Antibody Fv variants against Acropora leukocyte cysteine proteinase inhibitor 1

The target was leukocyte cysteine proteinase inhibitor 1 from Acropora.

Target sequence: MHKVGGYSEEKKATEEVQHICDQVKSQAGAKAGTTFNKFEAISYRSQVVAGTNYIIKIDVGDTPLNYVHLYVYQSLPSVGSAPVVNDIKTGKKESAPLEPIN

Starting Fv, numbered sequentially along each chain: VH: QVQLVQSGAEVKKPGASVKVSCKASGYTFTNYSAHWVRQAPGQGLEWVGWIVPDDGDTFYAQKFRGRVTMTRDTSISTAYMELSRLRSDDTAVYYCARIKIGAGGSRLIYWGRGTLVTVSS VL: QAVLTQPPSVSGAPGQRVTISCTGSSSTIGAGTNVHWYQQLPGTAPKLLIYGNNKRHSGVPDRFSGSKSGTSASLAITGLQAEDEADYYCQSKDSKTKEYVFGGGTQLTVL

All structures and binding effects described here were computed, not measured.

The first design carried VH S106N, replacing a CDR-H3 serine that hydrogen-bonded to target D62 and N66. Predicted binding was essentially unchanged. Asparagine still bonded to both, suggesting that either small polar residue could serve, and the starting Fv was retained.

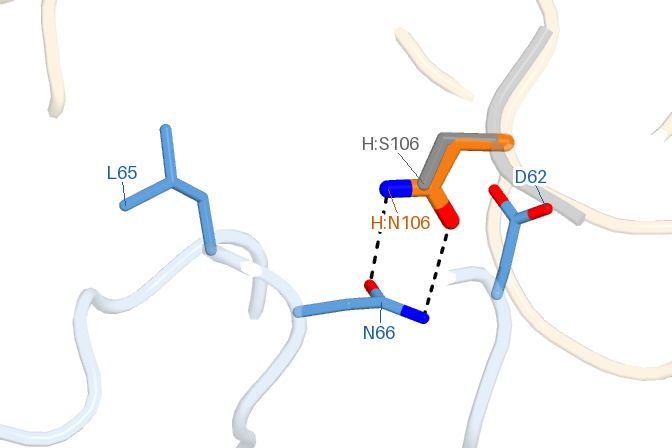
VH S106N beside target D62, L65 and N66, with the old side chain gray, the new one orange and target residues blue. Each close-up shows one of several predicted models, with close polar atoms joined by dashes; some don't hold up in repeat predictions, and the text doesn't count them.

VH K100S + VL N34K changed a lysine that lay against target T34 and bonded to the G33 backbone, and an asparagine that bonded to target D62. Predicted binding was far weaker. No reliable pose emerged, so the cause could not be traced to either mutation.

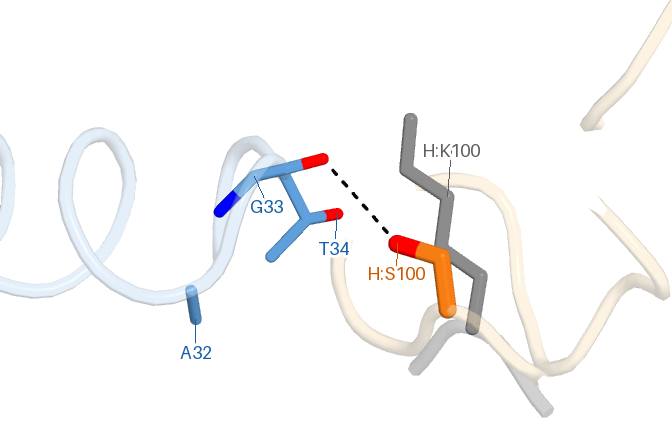
VH K100S with target A32, G33 and T34.

VH N31D altered a CDR-H1 residue that hydrogen-bonded to target D87, I88 and T90 and rested on K89. It was predicted to be severely damaging. The complex could not be modelled with confidence, but aspartate lacks the amide's hydrogen-bond donor and would probably repel target D87.

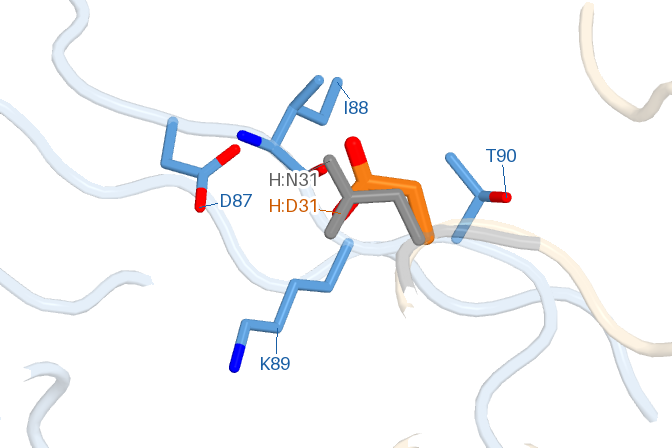
VH N31D, overlaid on the earlier pose, with target D87, I88, K89 and T90.

VH S33A + VH K100L replaced a serine that grazed target T90 and the lysine beside target G33 and T34. This design was superior by the score and became the best design so far. Alanine lightly touched target L65 and T90, while leucine kept the T34 packing without the G33 bond. Nonpolar contact apparently sufficed here, although neither mutation could be credited alone.

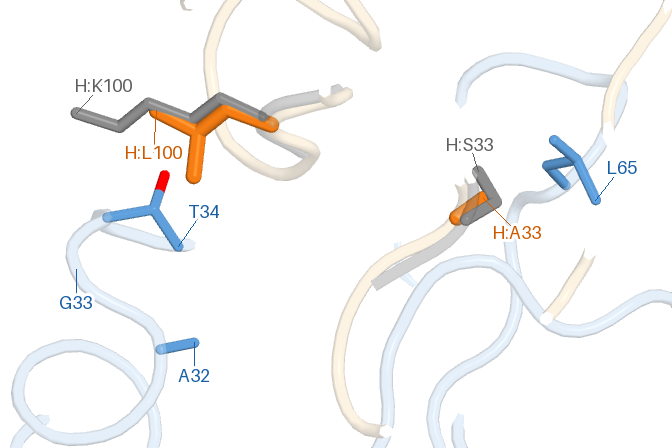
VH S33A + VH K100L with target A32, G33, T34 and L65.

On that background, VH D57E + VH L100S lengthened an acid paired with target K93 and removed the leucine lying on T34. The result was a much poorer predicted binder, with no dependable pose. Both designs with serine at VH 100 fared badly, hinting that T34 needed a larger partner, but each carried a second mutation.

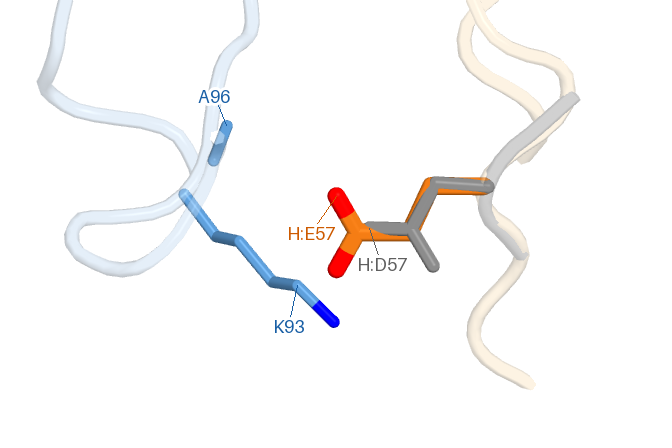
VH D57E, overlaid on the earlier pose, with target K93 and A96.

VH D55N + VH A103Y changed an aspartate salt-bridged to target K92 and an alanine whose backbone bonded to that of target T35. Predicted binding was far weaker, and the Fv could not be placed reliably. Lost charge, crowding by the tyrosine, or both may have been responsible.

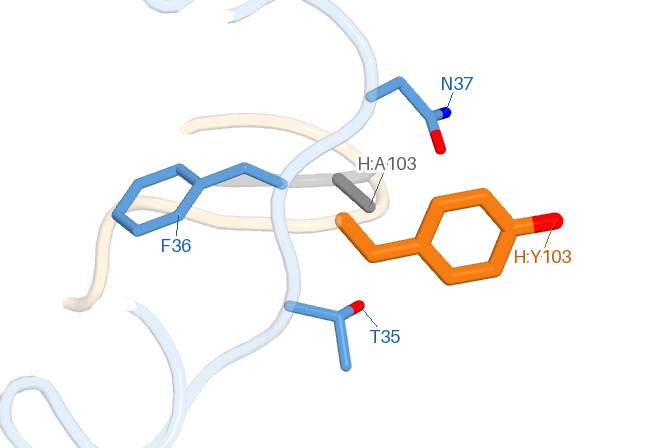
VH A103Y, overlaid on the earlier pose, with target T35, F36 and N37.

VL K93Y replaced a CDR-L3 lysine that formed a salt bridge with target D62, bonded to the backbone from D62 to P64, and lay against T63 and P64. The mutation was predicted to be advantageous and was carried forward. Tyrosine kept only the packing, suggesting that a ring against proline was worth more than polar bonds for which water competes.

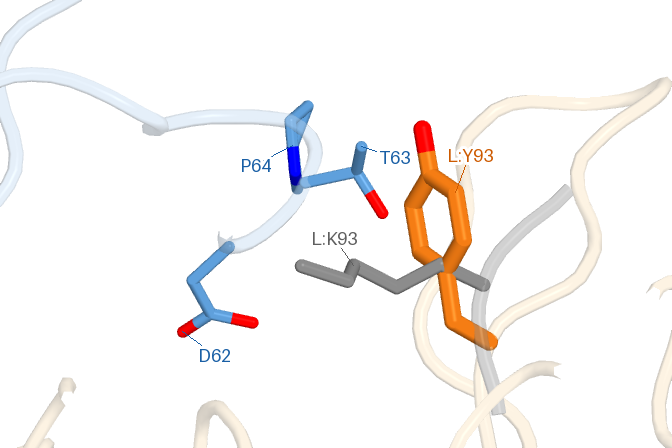
VL K93Y with target D62, T63 and P64.

VH Y32F + VL Y100R changed two tyrosines, the first bonded to the target A32 backbone and the second brushing target T63 and P64. The design was inferior by the score to the best design so far. Phenylalanine packed against target A32 and T90 without the bond, and arginine found no stable partner. Either loss could have mattered.

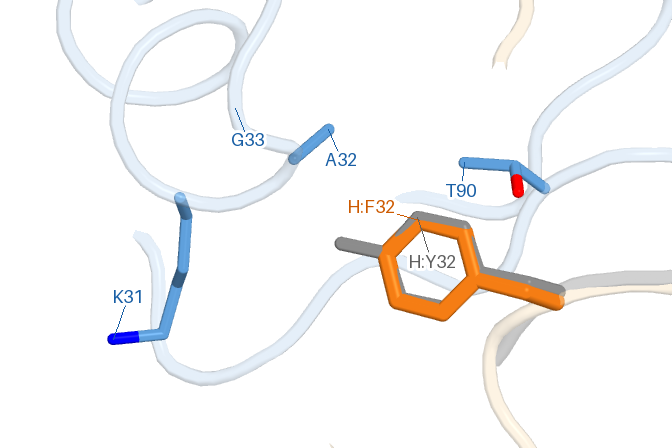
VH Y32F with target K31, A32, G33 and T90.

VH D54K + VH I101T replaced an aspartate paired with target K89 and K92, and an isoleucine that packed against target V60 and T90 and made a backbone bond to T34. Predicted binding was much weaker, with no trustworthy pose. Repulsion among the lysines and reduced hydrophobic contact were both plausible causes.

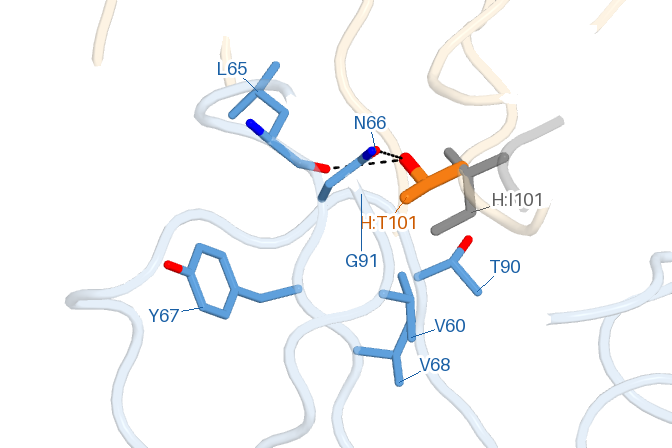
VH I101T with target V60, L65, N66, Y67, V68, T90 and G91.

VH Y32I + VH R107T removed the tyrosine bonded to target A32 and an arginine that just reached target T34. The pair was predicted to be highly damaging, and the binding geometry was uncertain. As with phenylalanine, loss of the VH Y32 hydroxyl may have contributed, though neither design isolated it.

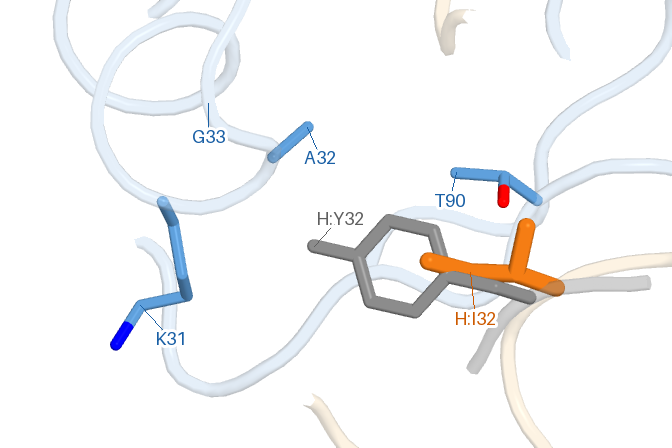
VH Y32I with target K31, A32, G33 and T90.

VH D55M exchanged an acidic partner of target K92 for a nonpolar residue. It gave a poorer predicted binder. Methionine only skimmed target K92, P97 and E99, and the neighboring salt bridge from VH D57 to target K93 also disappeared. Charge pairing therefore seemed useful here.

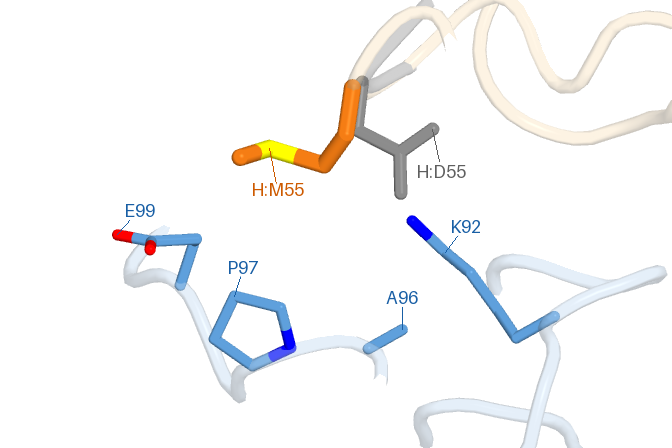
VH D55M with target K92, A96, P97 and E99.

VH D54W put a large ring in place of the aspartate bridging target K89 and K92. The design was far inferior by the score. Tryptophan lay against target K89, E99 and I101, but this packing apparently could not make up for the lost salt bridges.

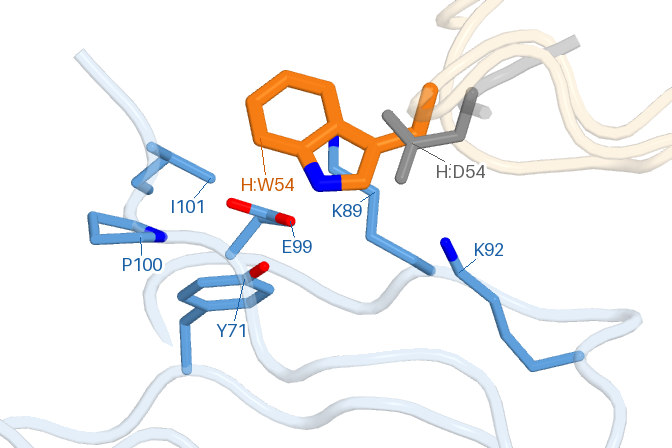
VH D54W with target Y71, K89, K92, E99, P100 and I101.

VH G105E + VL Y93W changed a glycine in glancing contact with target D62 and the tyrosine resting on target T63 and P64. Predicted binding was far weaker. No convincing pose was obtained, leaving repulsion from D62, altered CDR-H3 shape and the larger ring as possible explanations.

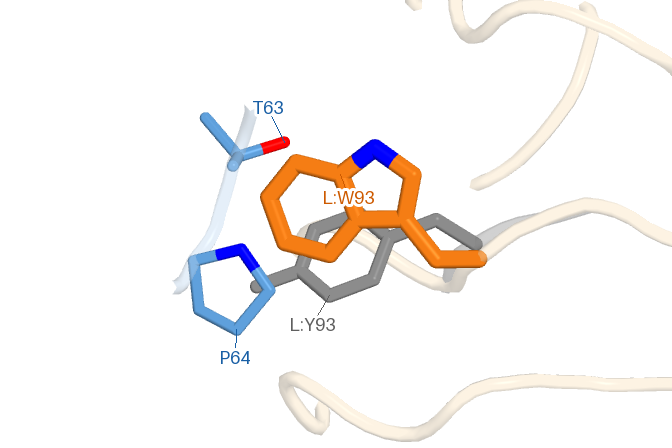
VL Y93W, overlaid on the earlier pose, with target T63 and P64.

VL Y93Q replaced that same tyrosine on target T63 and P64 with a flexible amide. The result was a much poorer predicted binder. Glutamine touched the same residues, so the contacts alone did not explain the drop, though a flat ring may have covered the proline better.

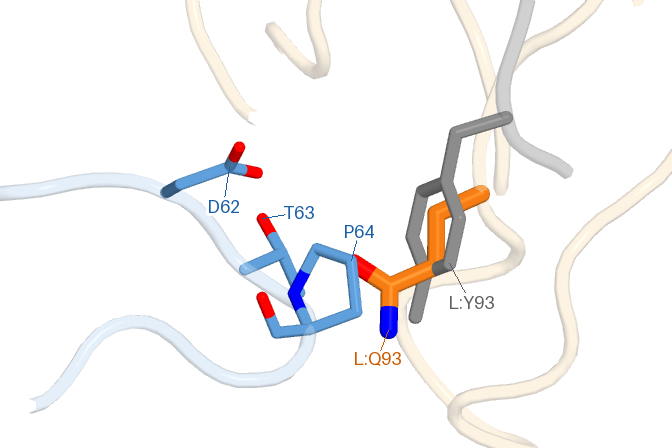
VL Y93Q with target D62, T63 and P64.

VH I99D altered a CDR-H3 isoleucine that had no persistent contact with the target. Predicted binding was far stronger, and this became the best design so far. Aspartate merely grazed target L65, which did not account for the gain. An effect on the loop's conformation was one possibility.

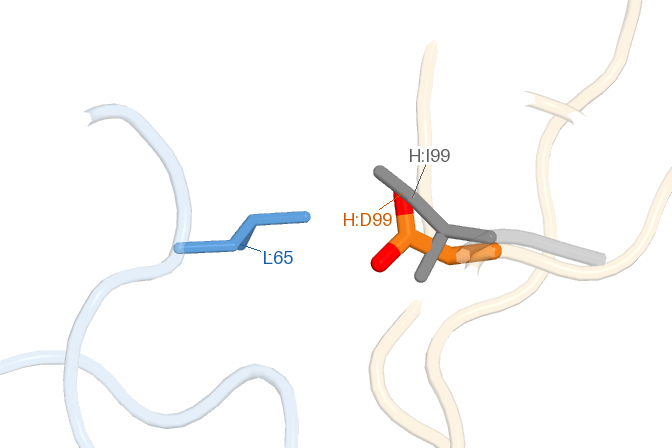
VH I99D with target L65.

VL Y93W was then made alone, replacing a tyrosine that now rested on target P64. It was predicted to be tolerated, with little change, and tyrosine was retained. Tryptophan lay against target T63 and P64, consistent with a preference for aromatic residues. This pointed to VH G105E as the liability in the earlier pair, although the backgrounds differed at VH 99.

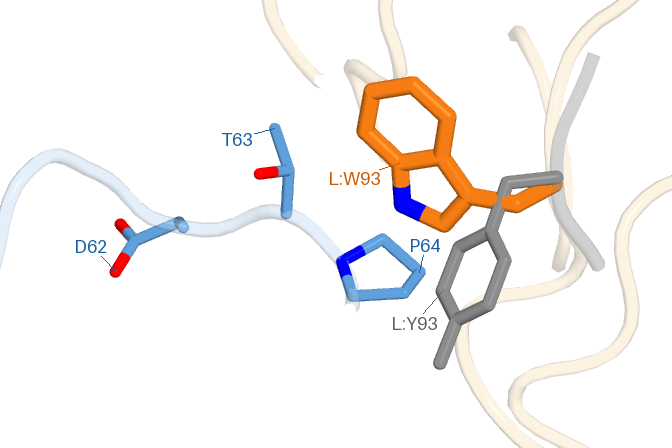
VL Y93W with target D62, T63 and P64.

VH A33N + VH G102Q enlarged an alanine that lightly touched target L65 and T90 and a glycine that skirted target T34, T35, F36 and D62. The design was far inferior by the score. Asparagine bonded to target G91 and glutamine to T35 and D62, but the backbone bonds from VH I101 to target T34 and from VH A103 to target T35 were lost. The added bulk probably disturbed the seating of CDR-H3.

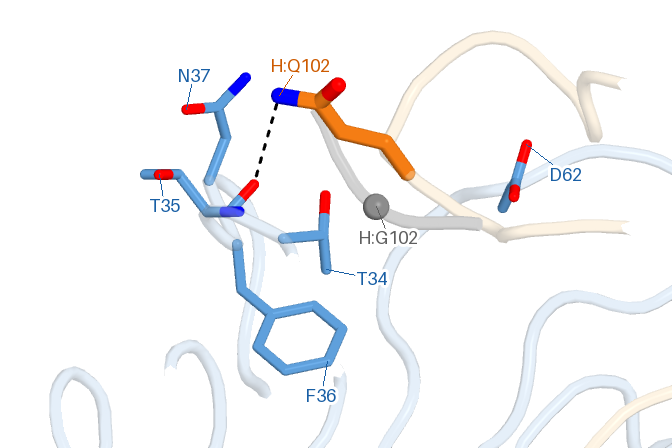
VH G102Q with target T34, T35, F36, N37 and D62.

The best design overall was VH S33A + VH I99D + VH K100L + VL K93Y. It was far superior to the starting Fv by the score, and its interface was predicted with confidence.

Final sequence: VH: QVQLVQSGAEVKKPGASVKVSCKASGYTFTNYAAHWVRQAPGQGLEWVGWIVPDDGDTFYAQKFRGRVTMTRDTSISTAYMELSRLRSDDTAVYYCARDLIGAGGSRLIYWGRGTLVTVSS VL: QAVLTQPPSVSGAPGQRVTISCTGSSSTIGAGTNVHWYQQLPGTAPKLLIYGNNKRHSGVPDRFSGSKSGTSASLAITGLQAEDEADYYCQSYDSKTKEYVFGGGTQLTVL

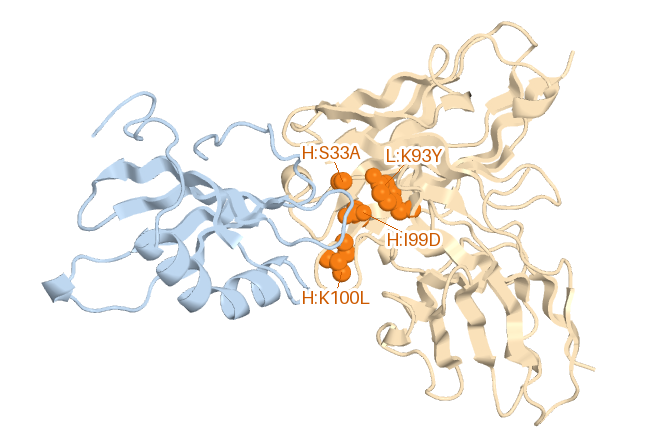
The final complex, with the target pale blue, the Fv pale orange and side chains that differ from the start as orange spheres.

Against this target, the predictions favored an amide at VH 31 to hydrogen-bond along target D87 to T90, and aspartates at VH 54, 55 and 57 facing target K89, K92 and K93, with the clearest evidence at 54. They also favored an aromatic residue at VL 93 against target P64 and, for reasons the contacts left unclear, aspartate at VH 99. Serine and asparagine served about equally at VH 106.

Support for VH Y32 beside target A32, VH L100 on T34, VH I101 on T90, and small residues at VH 33, 102, 103 and 105 came from paired mutations and was less certain. The predictions argued against placing an acid opposite target D87, exchanging the CDR-H2 charges for hydrophobic bulk, or crowding CDR-H3 where its backbone met target T34 and T35.